# Side-chain replacements in a minibinder for riboflavin kinase

The target is riboflavin kinase from Gemmatimonadota.

Target sequence: MTAMLPQEFRGKVVSGDGRGRQIGFPTANIDVADQQLSAIKCGVYDARVSRLGEEFVAIANLGRRPTFDGEQLRLEVHLLDFSCDLYGAEVDVLLLSHLRDEQAFEAVDALSTQIRADIVEVRKRQTIEGGGQSQ

Starting binder sequence: SLEDLTDQEKALVLQQAFRSRVPPKEFARLIRVMIEDFGVAENEEVSAMAEEVIDKYEEYYPNNLDEVRQQVRALAQRLLALAKENQ

Backbone model:
Amino acid sequence: MTAMLPQEFRGKVVSGDGRGRQIGFPTANIDVADQQLSAIKCGVYDARVSRLGEEFVAIANLGRRPTFDGEQLRLEVHLLDFSCDLYGAEVDVLLLSHLRDEQAFEAVDALSTQIRADIVEVRKRQTIEGGGQSQ
Amino acid sequence: SLEDLTDQEKALVLQQAFRSRVPPKEFARLIRVMIEDFGVAENEEVSAMAEEVIDKYEEYYPNNLDEVRQQVRALAQRLLALAKENQ
Repeated sequence: MTAMLPQEFRGKVVSGDGRGRQIGFPTANIDVADQQLSAIKCGVYDARVSRLGEEFVAIANLGRRPTFDGEQLRLEVHLLDFSCDLYGAEVDVLLLSHLRDEQAFEAVDALSTQIRADIVEVRKRQTIEGGGQSQ
Repeated sequence: SLEDLTDQEKALVLQQAFRSRVPPKEFARLIRVMIEDFGVAENEEVSAMAEEVIDKYEEYYPNNLDEVRQQVRALAQRLLALAKENQ
């Protein structure tokens, strides 16, 4: 069954860095239970992240990773204009639309071209959707 | 090349290269290019982190890359922190 978008998830921003530095970082893993994500196709998504009334434009990756017992879903978000620290915070992630499937890349140049296109597309979709210029 | 990307977008490229399991030679090339672009090639901490990440990525490629995830994230975080300090 295909989940309908947009769909919202709540989870804690978790750190994978054991080095002990407190540094704002635009990419965060969001701790969301697998069963909440299981109906959503893996891929790259147009997204919005919010906390305490503040919203951020984002790209989200929903992917599967092998485990001993099968596969584990991971939701990772990248904030496009992030300048503050959300580490340890609980956030809401709104998945808006599917951009593309995740894909393997043989060369970094092809990857960077695709990431640039993803960023342009997300900004375009959320600028048009936001239409939030004052009259 | 990465020349038209912001520092945050470069960090995204590194994270996505990891998720996409680019070949080890390409991953190493990316890290070395990023260190040059961030202007931190002479930083001993960053150089040590980078070489460890490069070595581990090659060792665990392609099926066990989860073993390297936190080190890749830590490198990206350190690069962004150093870029902020130099502004």

All structures here are computed, and the effects on binding are predictions that no experiment has tested.

## 1. Candidate S20G

S20, in the binder's first helix, hydrogen-bonds to the backbone of target Q103. Replacing it with glycine gives a poorer predicted binder, so the starting design remains the running best. G20 makes a backbone-to-backbone hydrogen bond with target F105, while binder R73 and Q77 lose their packing against target F25. Glycine's flexibility may loosen the end of the helix, which could matter more than the missing hydroxyl.

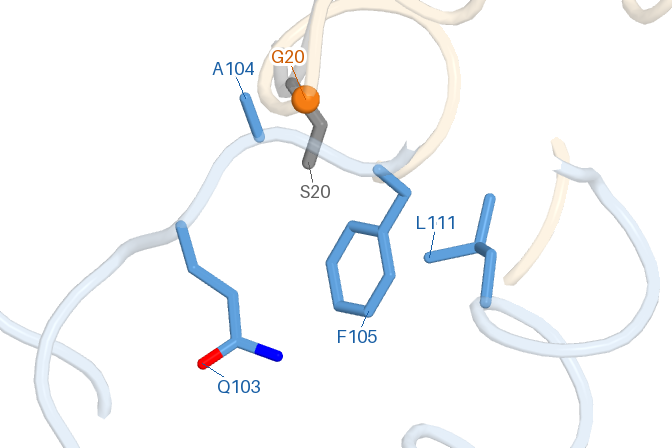
S20G beside target Q103, A104, F105 and L111, with the old side chain in gray, the new residue in orange and the target residues in blue. Throughout, dashed lines are the polar contacts of just the one model drawn; the text follows the consensus of the predictions, so the two can differ.

## 2. Candidate A17M

Methionine replaces A17, a helix 1 residue that only grazes target L111. The candidate is a poorer predicted binder and is dropped. M17 makes no more of L111 than alanine does, and the binder shifts on the target. Binder L5 moves from target R116 to S112, and binder E9 and V22 leave target I119 and F105. The longer side chain probably does not fit the original arrangement.

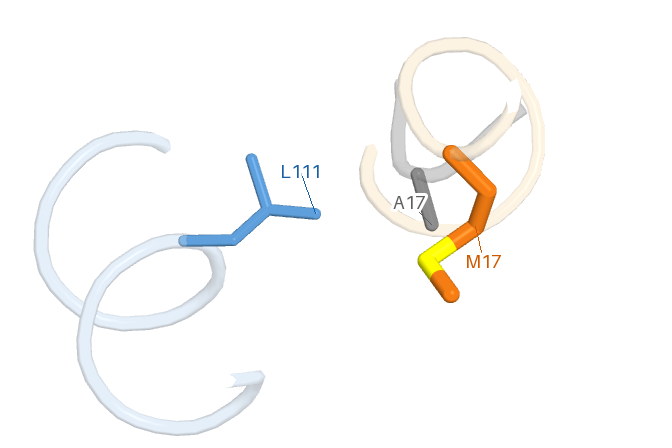
A17M next to target L111.

## 3. Candidate E26H

In helix 2, binder E26 rests against target A107 and hydrogen-bonds to the backbone of V108. With histidine here, predicted binding is about the same, and the running best keeps E26. H26 still lies against A107 and bonds to the backbone of target E106 instead. The salt bridge from binder R29 to target D109 disappears, while binder Q15 gains contacts with target P26 and T27. Histidine seems able to offer a comparable polar contact with this loop.

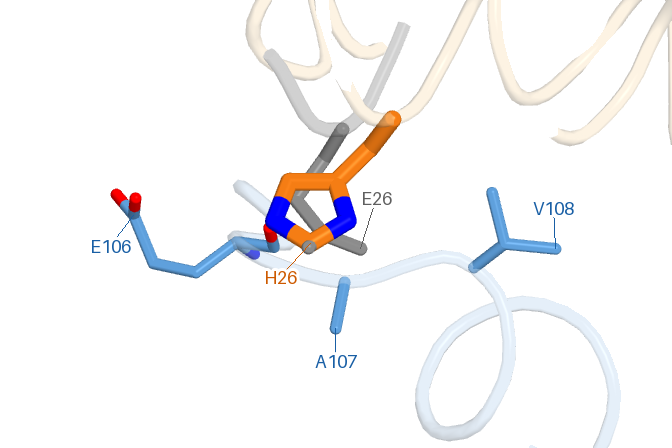
E26H with target E106, A107 and V108.

## 4. Candidate L12A

Binder L12 projects from helix 1 to sit among target H78, I115 and I119. Shortening it to alanine makes a far poorer predicted binder, and leucine stays. The candidate cannot be placed reliably on the target, so its contacts are unknown. Leucine likely serves as a hydrophobic anchor, filling a space that a methyl group leaves mostly empty.

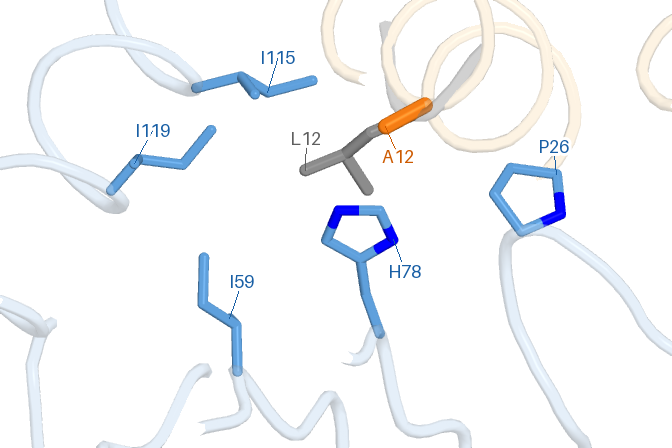
L12A among target P26, I59, H78, I115 and I119.

## 5. Candidate L30F

This replacement puts phenylalanine at L30, where helix 2 meets target V108. The result, a poorer predicted binder, is not kept. F30 still touches V108, but the hydrogen bonds from binder E26 to V108 and from binder Q16 to target N61 are lost, as is the contact of binder V22 with target F105. The bulkier ring may push this side of the interface apart, and new hydrogen bonds to target T27 and N29 apparently do not compensate.

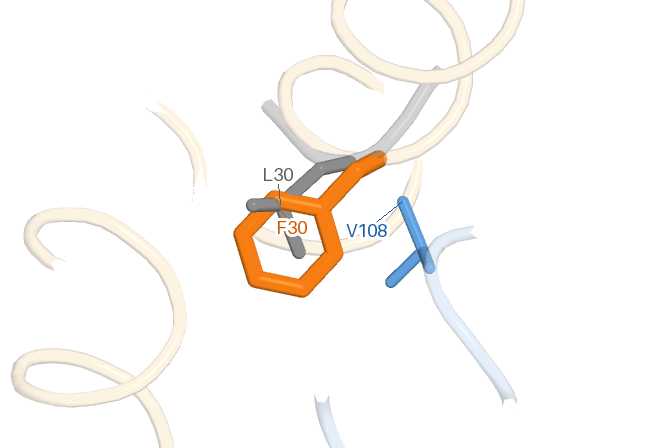
L30F beside target V108.

## 6. Candidate A76G

The methyl group of A76, in binder helix 4, lies against target F25. Changing the residue to glycine leaves predicted binding essentially unchanged, and the running best keeps alanine. G76 has no persistent contact with the target, while neighboring Q77 picks up target I23. The alanine contact is probably a minor part of the packing around F25.

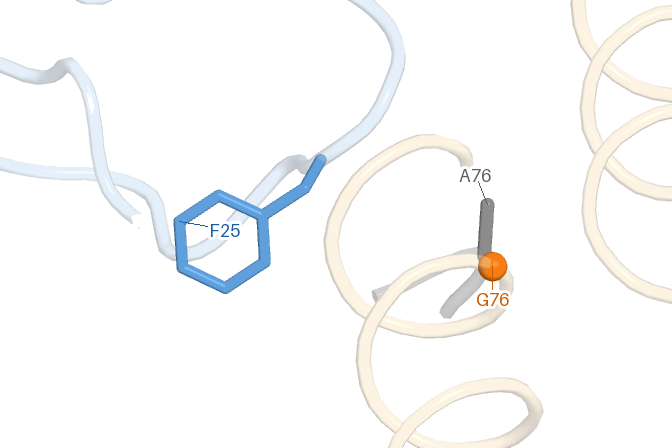
A76G beside target F25.

## 7. Candidate A11K

Lysine goes in at A11, a helix 1 position with no lasting target contact. This candidate is a poorer predicted binder than the running best and is set aside. K11 reaches target P26, but binder Q77 and L80 come off target F25, and binder D66 loses its salt bridge to target R65. Making room for a long, charged side chain here may disturb how helix 4 sits.

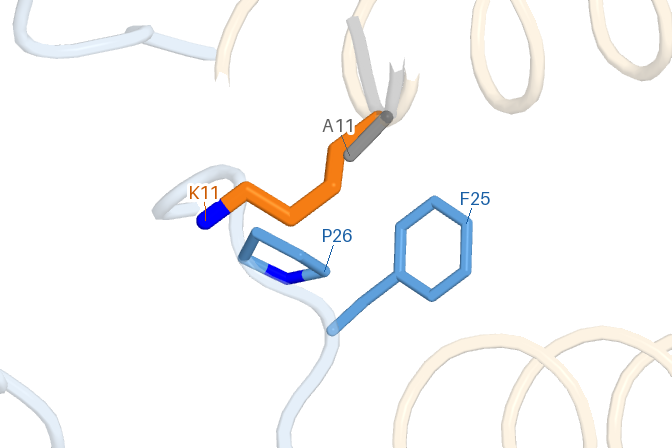
A11K with target F25 and P26.

## 8. Candidate E26D

Aspartate keeps the charge of binder E26 but shortens the side chain that reaches target A107 and the V108 backbone. The design becomes a poorer predicted binder, so glutamate stays. D26 only brushes target E106 and V108. Nearby, binder V22, P23 and R29 lose their respective contacts with target F105, E106 and D109. Since histidine is tolerated here, reach appears to matter more than negative charge.

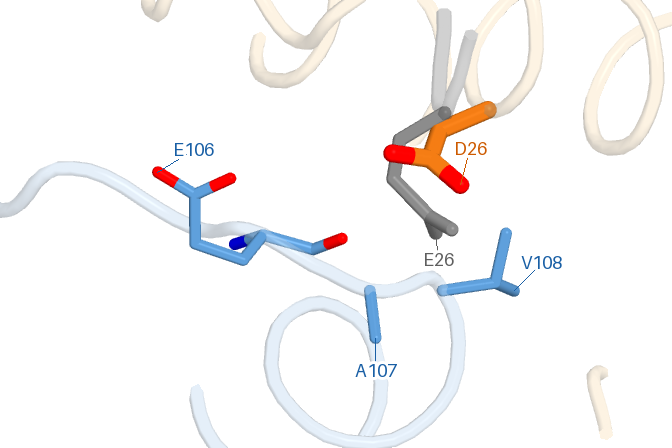
E26D with target E106, A107 and V108.

## 9. Candidate Q15M

Binder Q15, in helix 1, lies against the ring of target F25. Methionine in its place yields a better predicted binder, and this candidate becomes the running best. M15 contacts the same ring, and binder Q70 gains a contact with target D17. Methionine is about as long as glutamine but lacks its polar amide, so it probably suits the aromatic surface better and costs less to remove from water.

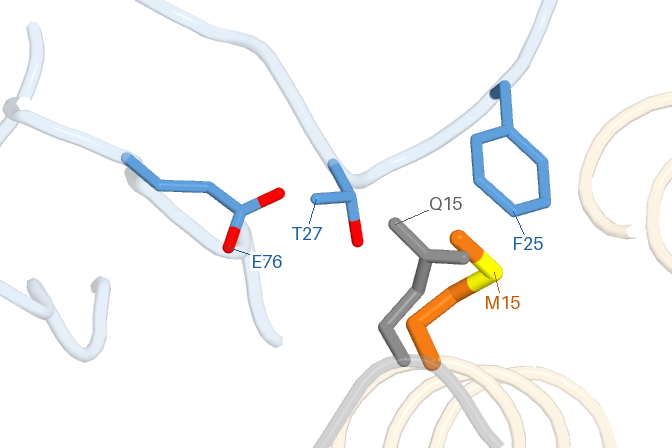
Q15M with target F25, T27 and E76.

## 10. Candidate R73Q

In the running best, which now carries M15, R73 of helix 4 leans on target F25. Exchanging it for glutamine gives neither a better nor a poorer predicted binder, and arginine is retained. Q73 leans on F25 too. The contact likely relies on the aliphatic stem that both residues share, with little need for the positive charge.

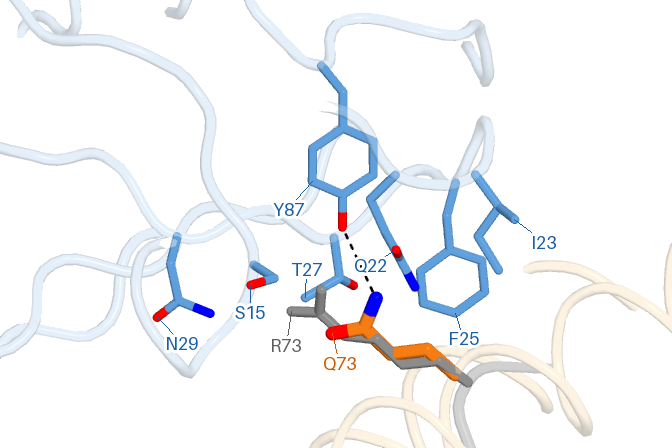
R73Q with target residues including I23, F25, T27 and N29.

## 11. Candidate S20A

Alanine replaces helix 1 residue S20, which in the running best only skims target Q103, F105 and L111. Predicted binding holds about level, and the replacement is not carried forward. A20 makes similarly faint contacts, so the hydroxyl looks dispensable in this design. Alanine favors helices, which fits the idea that glycine's earlier cost comes from flexibility, although that replacement was made without M15.

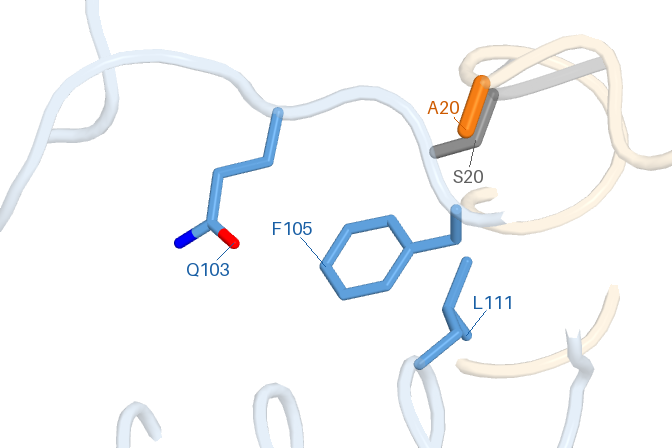
S20A near target Q103, F105 and L111.

## 12. Candidate P23G

P23 sits in the binder loop between helices 1 and 2, touching target E106. A glycine here makes a poorer predicted binder, and proline stays. G23 has no stable hold on the target, and adjacent V22 loses target F105, though binder Q8 gains a contact with target P26. Proline's rigid ring probably both supplies packing surface and shapes the loop so that V22 can reach its partner.

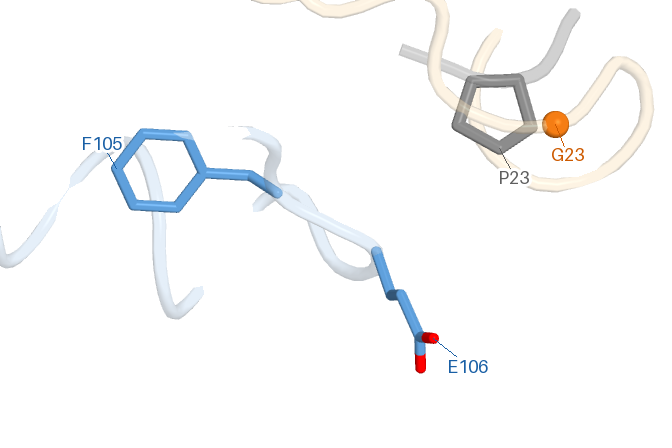
P23G beside target F105 and E106.

## 13. Candidate Q8S

Early in helix 1, Q8 of the running best hydrogen-bonds to the backbone of target F82. The serine version is a comparable predicted binder and is not adopted. S8 makes only glancing contact with target L80 and F82. Losing the glutamine's bond has little apparent cost, perhaps because fixing such a flexible side chain in place offsets what the bond provides.

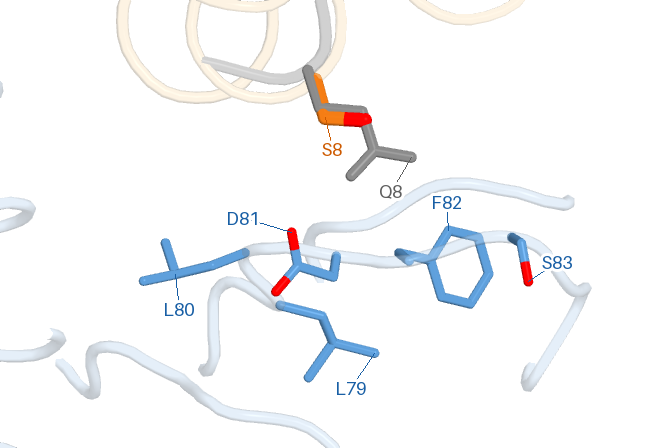
Q8S alongside target L79, L80, D81, F82 and S83.

## 14. Candidate V13G

Binder V13, next to L12 in helix 1, presses against target I115. Replacing it with glycine produces a much poorer predicted binder, which is discarded. No dependable bound arrangement emerges for this candidate. The replacement removes hydrophobic surface and puts a flexible residue in the middle of the main binding helix, and either effect could account for the loss.

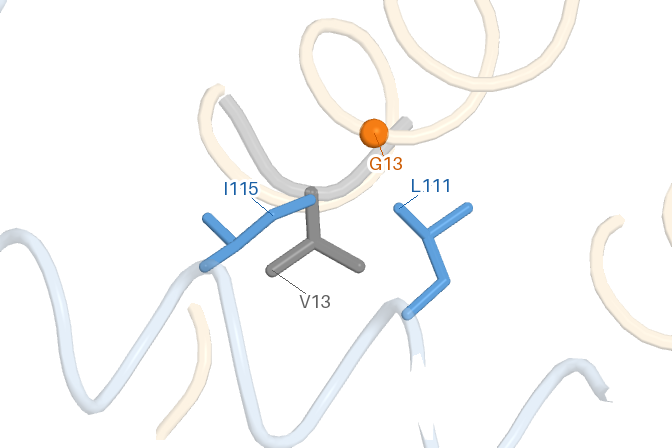
V13G with target L111 and I115.

## 15. Candidate R19A

From binder helix 1, R19 lies along target N61 and forms salt bridges with target E76 and E102. With alanine instead, the design is a far poorer predicted binder, so arginine remains. A19 has only marginal contact with target R65 and E76. This acidic site seems to call for a long, positively charged side chain, and alanine offers neither the reach nor the charge.

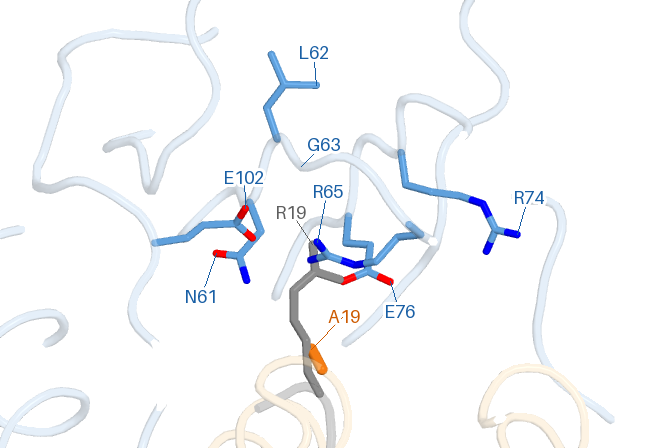
R19A with target residues including N61, R65, E76 and E102.

## 16. Candidate E26D with M15 present

Aspartate again replaces E26 in helix 2, where glutamate still contacts target A107 and bonds to the V108 backbone. This time the candidate is a far poorer predicted binder than the running best, and it is dropped. D26 touches V108 but lacks both the hydrogen bond and the A107 contact. Insufficient reach is again the likely cause, though the contacts do not explain why the penalty is larger here.

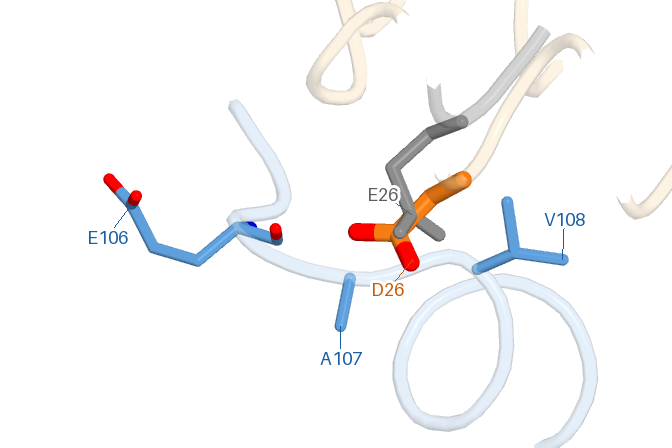
E26D shown against target E106, A107 and V108.

## 17. Candidate E9I

Isoleucine takes the place of helix 1 residue E9, which in the running best rests on target I119 and forms a salt bridge with target R123. A much poorer predicted binder results, and E9 is kept. I9 packs against target H78 and I119 but cannot pair with R123. Target N61 also loses its hydrogen bond from binder Q16 and gains one from binder R19. Added hydrophobic contact apparently cannot make up for the charge pair at the edge of this patch.

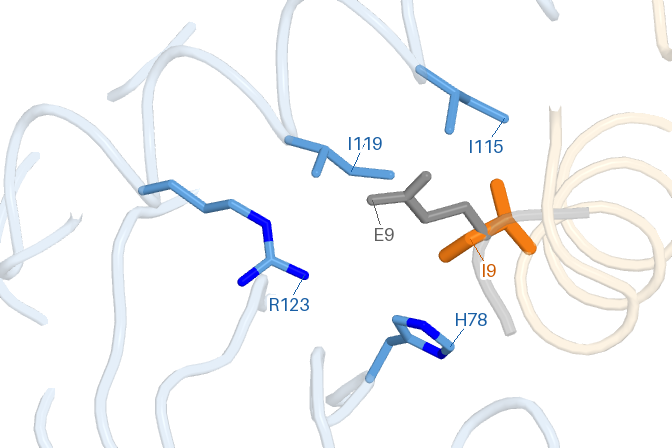
E9I with target H78, I115, I119 and R123.

## 18. Candidate Q8N

Asparagine shortens helix 1 residue Q8 by a methylene while keeping an amide, the group with which glutamine can bond to the backbone of target F82. The candidate is a better predicted binder and takes over as the running best. N8 nestles against target P26 and L80, and its side chain hydrogen-bonds to target H78 and the L79 backbone. Its own backbone also bonds to H78. Because serine brings no gain, the benefit probably comes from an amide held at a suitable distance, rather than from smaller size alone.

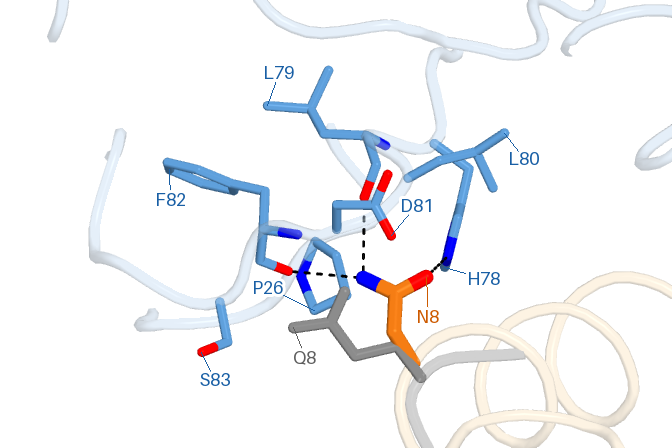
Q8N with target residues including P26, H78, L79, L80 and F82.

## 19. Candidate E26W

With N8 and M15 in place, tryptophan replaces helix 2 residue E26, which still engages target A107 and the V108 backbone. This makes a far poorer predicted binder, and the running best stands. W26 covers target E106 and A107 and bonds to the E106 backbone, but binder V22, P23 and R29 lose target F105, E106 and D109. Histidine forms a similar bond and also loses the D109 salt bridge without a penalty, so the likelier problem is that tryptophan's bulk displaces V22 and P23.

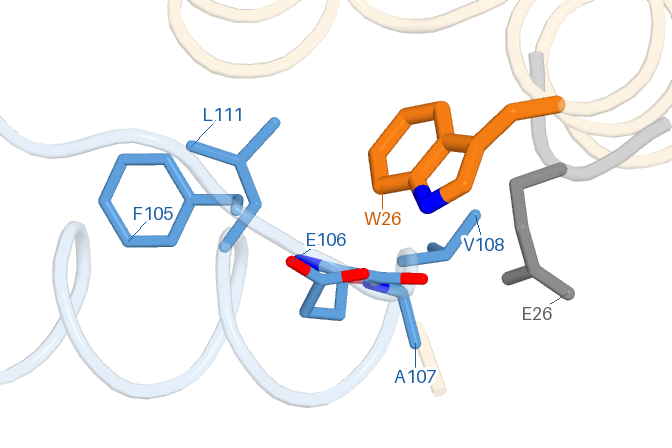
E26W with target F105, E106, A107, V108 and L111.

## The final design

The best design overall carries Q8N and Q15M. It is a far better predicted binder than the starting design, and its interface is modeled with confidence.

Final binder sequence: SLEDLTDNEKALVLMQAFRSRVPPKEFARLIRVMIEDFGVAENEEVSAMAEEVIDKYEEYYPNNLDEVRQQVRALAQRLLALAKENQ

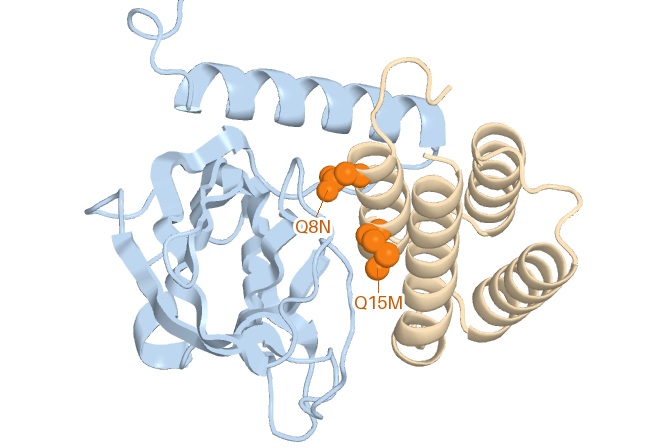
The whole final complex, with the target in pale blue, the binder in pale orange and the side chains changed by Q8N and Q15M as orange spheres.

## What this target wants from a binder

The predictions favor an interface built on binder helix 1, with hydrophobic side chains at its center. Binder L12 and V13 cover target I115, and L12 extends to target H78 and I119. At binder position 15, nonpolar methionine is preferred to glutamine against target F25. Around this center, the favored side chains are polar and closely matched to their partners: a short amide at position 8 for target H78 and the L79 backbone, an acid at position 9 for target R123, and a long basic side chain at position 19 for target E76 and E102.

Along target F105 to V108, the predictions favor a firm binder loop with V22 and P23, and leucine over phenylalanine at position 30. Every candidate seen to lose the contact between binder V22 and target F105 is a poorer predicted binder, although none tests V22 directly. Binder position 26 is best served by a medium-sized polar residue that reaches the target backbone, either glutamate or histidine. There is more freedom at binder positions 20, 73 and 76, which accept alanine, glutamine and glycine, respectively.

The predictions argue against trimming binder L12, V13 or R19, trading the charge of E9 for hydrophobic contact, shortening E26 to aspartate, or placing glycine at positions 20 and 23. They also disfavor the larger side chains tried at binder positions 11, 17, 26 and 30, where added bulk comes with the loss of contacts elsewhere in the interface.